An aspartate near the end of a helix marked this site on a glutathione transferase from Fictibacillus, offering a binder both a charged side chain and backbone for hydrogen bonding.

The target sequence was: MPIRGINHLTLTVSSLTRSLSFYVDVLGAVLIHRGRTDAYIEWGPVWICLLERGEDNRAEAGKAGMDHVAFTISDSDFDEAVETLKASSVSIIRGPVIRGDGRCVNFVDPDGIQLELNTGSLAGRMKVWG

The starting design was a 94-residue minibinder: GLSEPSKKLMKILGISEKEANELVKKAEKIYDKLKPEEKYLFFFGKEGFVNSVVNLIEIAASKGVSPEELAKRLYEKNKGRKMKLLEKVMKELQ

Predicted structure:
Amino acid sequence: MPIRGINHLTLTVSSLTRSLSFYVDVLGAVLIHRGRTDAYIEWGPVWICLLERGEDNRAEAGKAGMDHVAFTISDSDFDEAVETLKASSVSIIRGPVIRGDGRCVNFVDPDGIQLELNTGSLAGRMKVWG
Amino acid sequence: GLSEPSKKLMKILGISEKEANELVKKAEKIYDKLKPEEKYLFFFGKEGFVNSVVNLIEIAASKGVSPEELAKRLYEKNKGRKMKLLEKVMKELQ
Repeated sequence: MPIRGINHLTLTVSSLTRSLSFYVDVLGAVLIHRGRTDAYIEWGPVWICLLERGEDNRAEAGKAGMDHVAFTISDSDFDEAVETLKASSVSIIRGPVIRGDGRCVNFVDPDGIQLELNTGSLAGRMKVWG
Repeated sequence: GLSEPSKKLMKILGISEKEANELVKKAEKIYDKLKPEEKYLFFFGKEGFVNSVVNLIEIAASKGVSPEELAKRLYEKNKGRKMKLLEKVMKELQ
């Protein structure tokens, strides 16, 4: 199947208002559409759909499913992005660390959905291992 | 008493316990005067706000710049309203 990329991501969230405050007001995503229980945002070139469901529908560690999503950021923007996460009191759960010829940092949104910023590529990652 | 934010400020800035407690109280008063839409930006309420203030001061000290200048720089890169508000807060805390 000749896929050409990721079209969008859909995230289930417990509060649309709280999640929009995180993605738009902390991370700098652009709000495109807001309905009663859904919203579309753009974070850089990435379309993210937020779907509001009831409280307590948070992601749980150890269950099968999506572990995290990684987003590309340039190496020149990485340090200030990490500083923004820290100054905004975002929960950083791993990193910043070096992985291959790139760097990454992992953090969680208000519902515990794990996100990653990564400066590297698969090709760069594989150079360390041959 | 000596809160975790005050302990951090003493370590970062080399100030007295009294000075650190006064700075934390000033930050708390600023939070109390925020509009409801501004308070949304701090998921853990007043405690989260104070932590953001202290973290910004810590990073600014490590870089040798003012917290206001750091917040301004970070806003220019990320365009998030939380950092723009923190720039205003740092100016008021001076």

That aspartate, D25, met the binder's L41, R81 and K82. A second stretch of the target, from D77 to S89, lay against binder helices 4, 5 and 6. All structures and changes in binding described here came from calculation, and none was measured at the bench. Each variant was made from the current lead, initially the starting design, and compared with it.

The first swap, L to H at position 70, was predicted to be strongly deleterious. L70, in binder helix 5, had only grazed the target's E83, yet the variant could not be placed reliably on the target. So slight a contact did not explain the loss; perhaps the polar ring disturbed the binder's own packing.

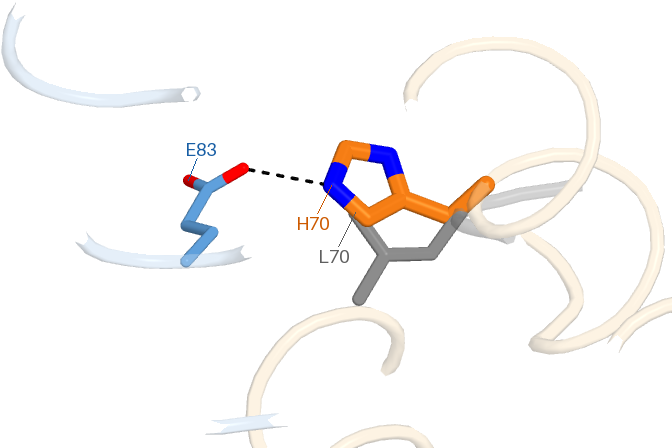
L to H at position 70, with the old side chain in gray, the new one in orange and target E83 in blue. The close-ups each come from a single predicted structure, whose polar contacts are dashed; the text follows the consensus of the predictions, so the two can differ.

Changing N to S at position 78 was predicted to be neutral. In helix 5, N78 had rested against target T84, whereas the shorter serine only brushed V26, L27, G28 and T84. The asparagine's packing therefore seemed dispensable, but the swap was not kept.

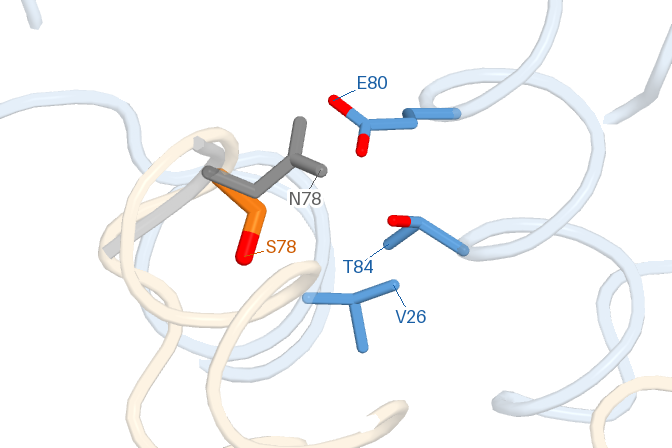
N to S at position 78, with target V26, E80 and T84.

With I to H at position 59, predicted affinity decreased sharply. I59, in helix 4, had packed against target E83, and the histidine variant had no dependable binding geometry. A glutamate has a nonpolar stem beneath its charge, which an aliphatic side chain may cover better than a polar ring does.

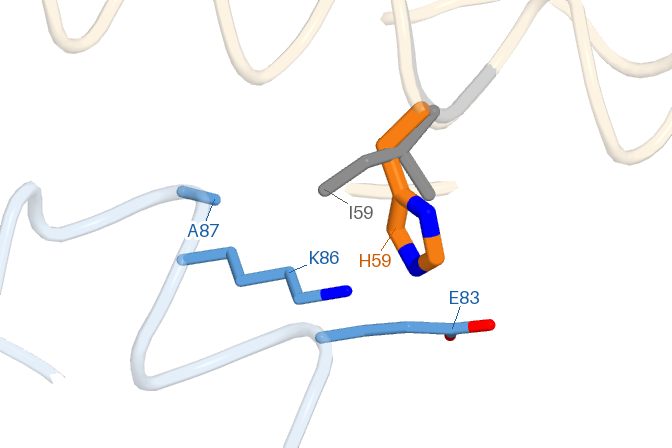
I to H at position 59, with the variant laid onto the earlier design's pose beside target E83, K86 and A87.

The calculation strongly disfavored L to F at position 74. This helix 5 leucine had lain against target E80 and E83; with phenylalanine, no convincing complex emerged. Both side chains are hydrophobic, so the ring's size and shape were the likelier problem.

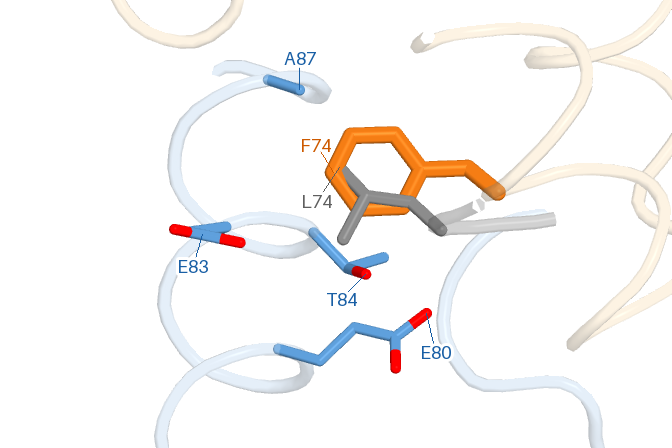
L to F at position 74, with target E80, E83, T84 and A87.

Swapping K to H at position 63 left predicted affinity about the same. The helix 4 lysine had formed a salt bridge with target E83. Histidine kept the packing there and supplied a hydrogen bond instead, while binder Y40 gained packing against target S21. The salt bridge appeared replaceable, and the starting design remained the current lead.

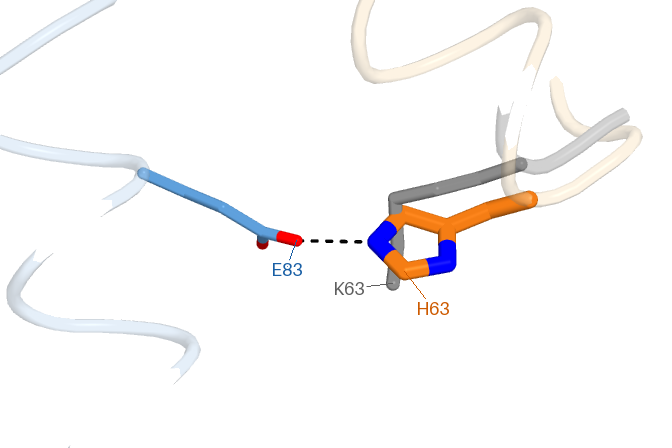
K to H at position 63, beside target E83.

L to M at position 41 brought a predicted gain. Both residues packed from helix 3 against target D25, but the neighboring binder residue Y40 now also lay against target T17 and R18 and hydrogen-bonded to the R18 backbone. The flexible, unbranched methionine may have let this part of the binder settle more closely. This variant became the current lead.

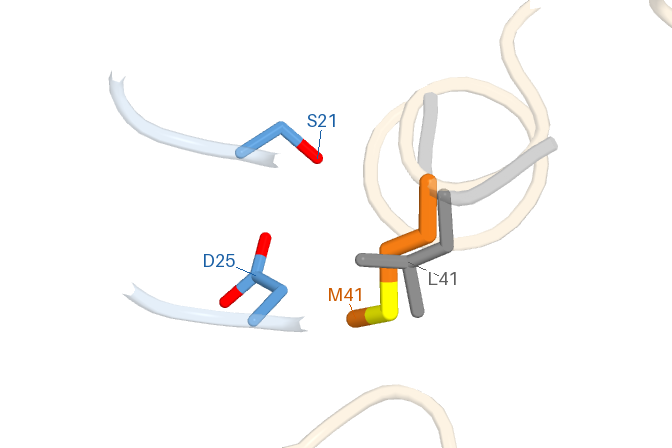
L to M at position 41, with target S21 and D25.

Predicted affinity was far lower after M to N at position 83. Binder M83, in helix 6, had packed against target T84, whereas asparagine found no lasting partner. Binder M41 and L56 also lost their packing against target D25 and A87, respectively, and binder K77 lost its salt bridge to target D77. Such scattered losses suggested that the long nonpolar side chain helped seat the whole interface.

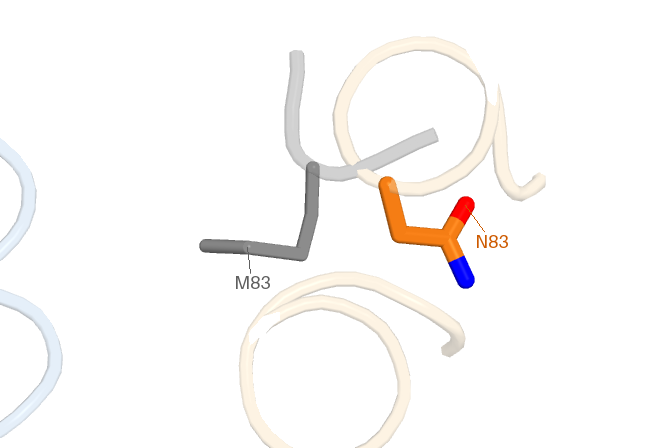
M to N at position 83, with the old binder laid onto the new pose and no target residue near enough to draw.

A large predicted loss followed N to D at position 55. In the current lead, this helix 4 asparagine hydrogen-bonded to the target's K86 backbone and to S89; with aspartate, the binder's placement became uncertain. Aspartate has a similar shape but cannot donate a hydrogen bond, and its negative charge was probably unwelcome near the carbonyl oxygens at the end of the target helix.

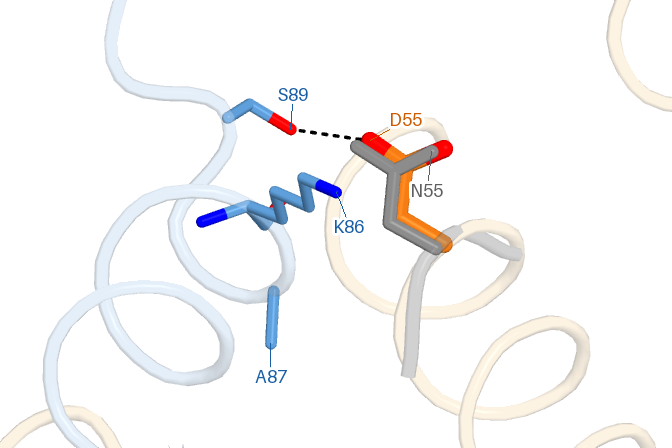
N to D at position 55, with target K86, A87 and S89.

G to V at position 80 was heavily disfavored by the calculation. The binder's loop glycine had skimmed target V24, D25, V26 and G28, and the valine variant gave no reliable arrangement. A side chain may have crowded this close approach, or the loop may have needed backbone angles that glycine adopts most easily.

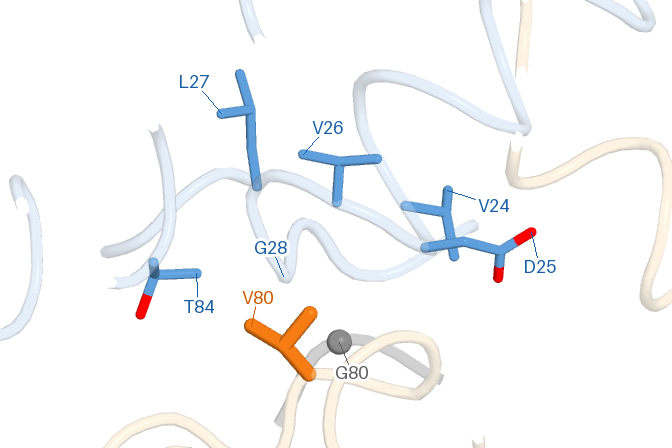
G to V at position 80, with target V24 through G28 and T84.

Predicted affinity decreased with R to G at position 81. Glycine preserved the backbone-to-backbone hydrogen bond from helix 6 to target D25, but lost the arginine's packing and salt bridge with that residue. The positive side chain thus appeared to add something beyond the backbone pairing, although glycine may also have loosened the helix.

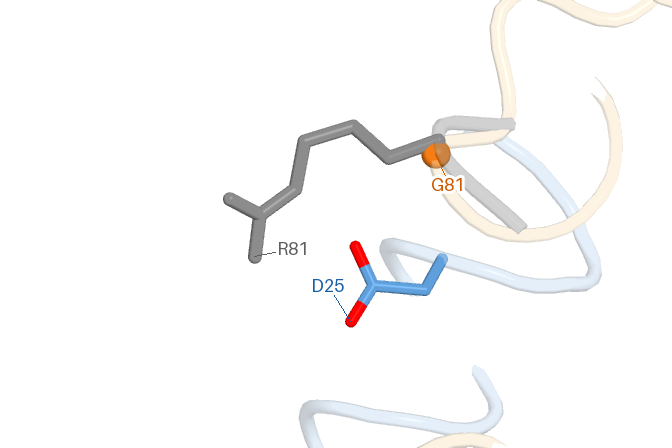
R to G at position 81, beside target D25.

The swap of I to N at position 59 was predicted to be highly deleterious. In the current lead, isoleucine covered target E83, K86 and A87, and with asparagine the complex could not be modelled with confidence. Together with the histidine result, this pointed to a need for nonpolar surface here.

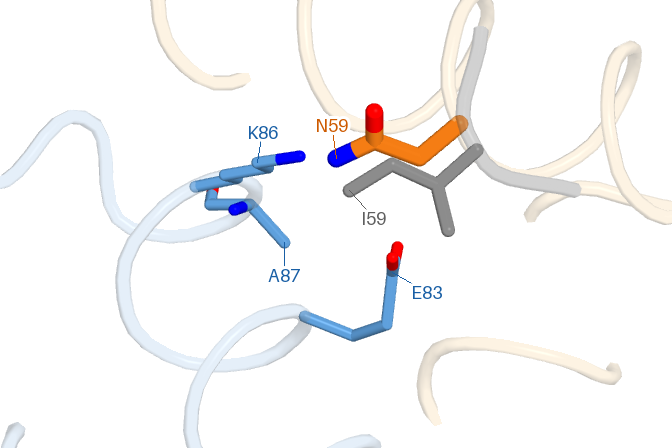
I to N at position 59, with target E83, K86 and A87.

K to Q at position 82 was predicted to be beneficial. In helix 6, glutamine retained the backbone pairing with target D25 and the packing against V26 and S88. Lysine had hydrogen-bonded to the backbone of target S88, whereas glutamine bonded to its side chain. A neutral amide may have suited this partly nonpolar spot better than a charge, even though binder F43 lost a contact with target P110. The variant, carrying both M41 and Q82, became the current lead.

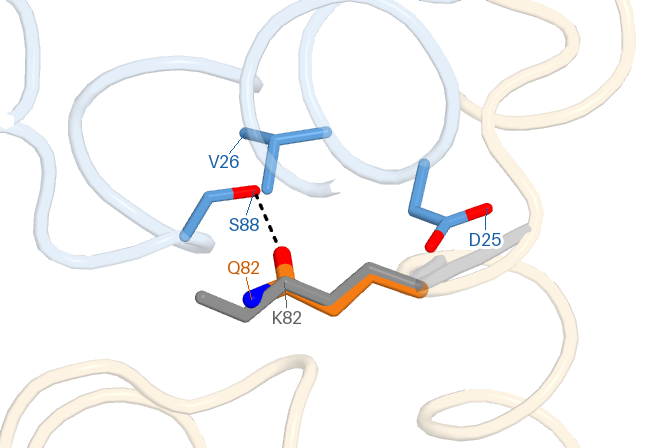
K to Q at position 82, with target D25, V26 and S88.

Changing S to L at position 52 produced a large predicted loss. From helix 4, serine had hydrogen-bonded to the target's A87 backbone and to S89; leucine merely packed against S88 and S89. Binder Y40 also gave up its hold on target R18 and traded packing against S21 for a backbone hydrogen bond. The polar groups where the target helix turned into a loop seemed to favor a small hydroxyl over added bulk.

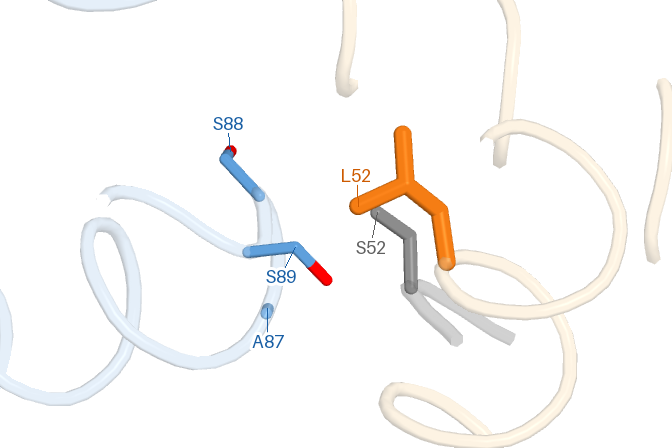
S to L at position 52, with target A87, S88 and S89.

F to L at position 43 made little difference to predicted affinity. The loop phenylalanine had spread across target R18, S21, F22 and V26, while leucine reached only R18 and P110. Binder Y40 gained a backbone hydrogen bond to target S21, and binder Q82 lost packing against target S88. The ring apparently mattered less than its footprint suggested, but the swap was not adopted.

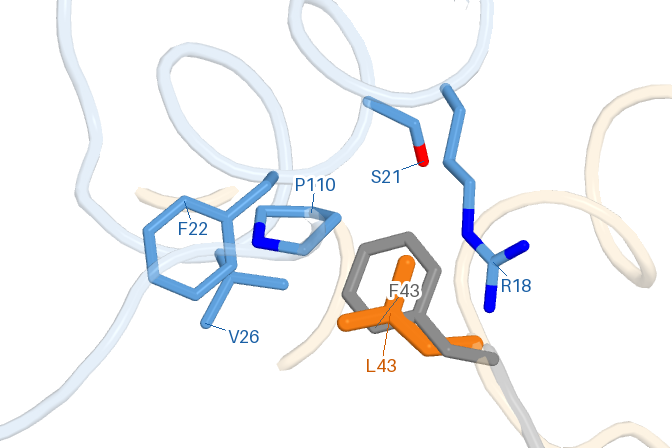
F to L at position 43, with target R18, S21, F22, V26 and P110.

The calculation neither favored nor disfavored N to I at position 55. Isoleucine replaced the asparagine's hydrogen bonds with packing against target K86 and A87, while binder I59 lost its contact with A87. Binder G48 and N51 formed new hydrogen bonds to target S89, possibly compensating. The current lead kept N55, but the comparison suggested that aspartate's charge had cost more than the missing amide.

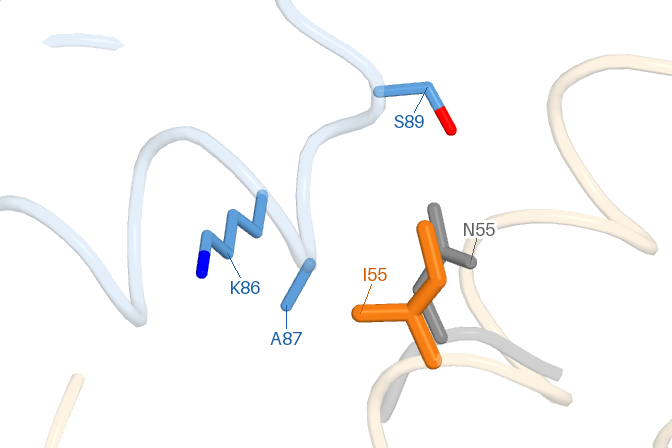
N to I at position 55, with target K86, A87 and S89.

With L to R at position 86, predicted affinity was much lower. Binder L86, in helix 6, had made only glancing contact with target A87, and the arginine variant had no well-defined placement. The contacts did not account for this, though a long charged side chain may have disrupted packing between the binder's helices.

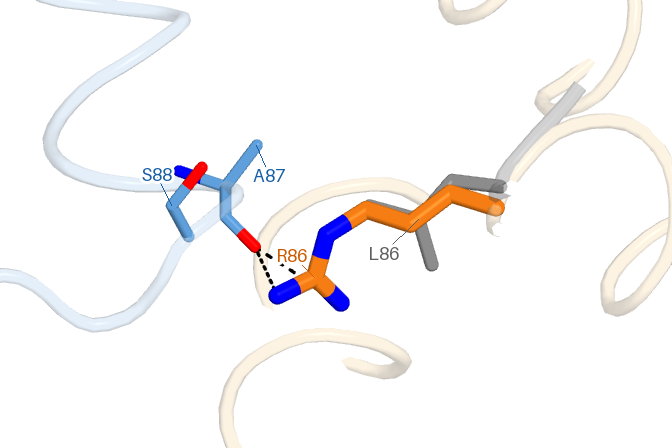
L to R at position 86, with target A87 and S88.

G to Y at position 80 was predicted to be severely deleterious. Where glycine had scarcely met the target, tyrosine packed against L27, G28 and T84, and binder F43 and S52 gained contacts as well. Binder Y40, however, lost its grip on target R18 and exchanged packing against S21 for a backbone hydrogen bond. As with valine, a side chain in this loop probably disturbed the fit, here despite adding contacts.

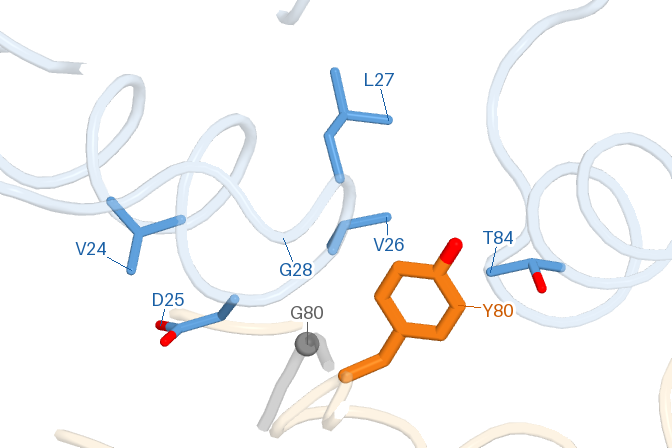
G to Y at position 80, with target V24 through G28 and T84.

Predicted affinity was essentially unchanged by F to E at position 43. Of the ring's target partners, glutamate kept only R18, through packing rather than a salt bridge. Binder Y40 gained a backbone hydrogen bond to target S21 and binder N55 reached target A87, perhaps offsetting contacts lost by binder S52 and Q82. The swap was not kept, but it again marked this position as tolerant.

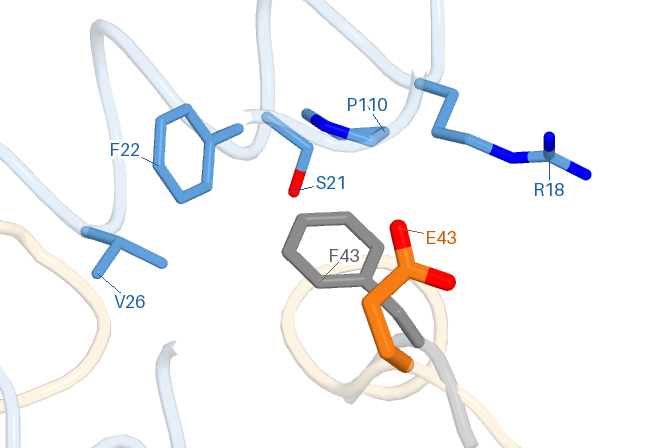
F to E at position 43, with target R18, S21, F22, V26 and P110.

The best design overall combined L to M at position 41 with K to Q at position 82. Its interface was modelled with confidence, and its predicted affinity was far higher than that of the starting design.

Its sequence was: GLSEPSKKLMKILGISEKEANELVKKAEKIYDKLKPEEKYMFFFGKEGFVNSVVNLIEIAASKGVSPEELAKRLYEKNKGRQMKLLEKVMKELQ

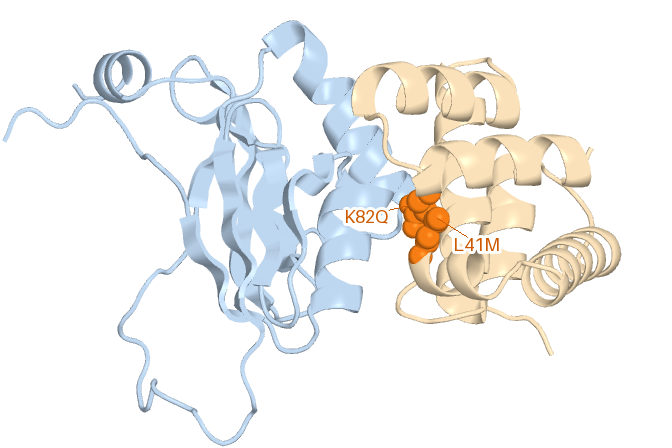
The final complex, with the target in pale blue, the binder in pale orange and the side chains changed from the start as orange spheres.

Around target D25, the predictions favored backbone pairing from binder positions 81 and 82, with a salt-bridging arginine at 81, a neutral amide at 82 and a flexible methionine at 41, beside the Y40 that lay on target T17, R18 and S21. Along the target helix from E80 to A87, they favored nonpolar, nonaromatic side chains at binder positions 59, 74 and 83, and a small hydrogen-bonding serine at 52 where that helix ended. Binder positions 43, 63 and 78 tolerated the swaps tried, and 55 accepted either an amide or an aliphatic side chain. The changes to avoid in the binder, by these predictions, were a negative charge at 55, bulk at 52 or in place of G80, a ring at 74, and polar or charged replacements for I59, M83 or the lightly contacting L70 and L86.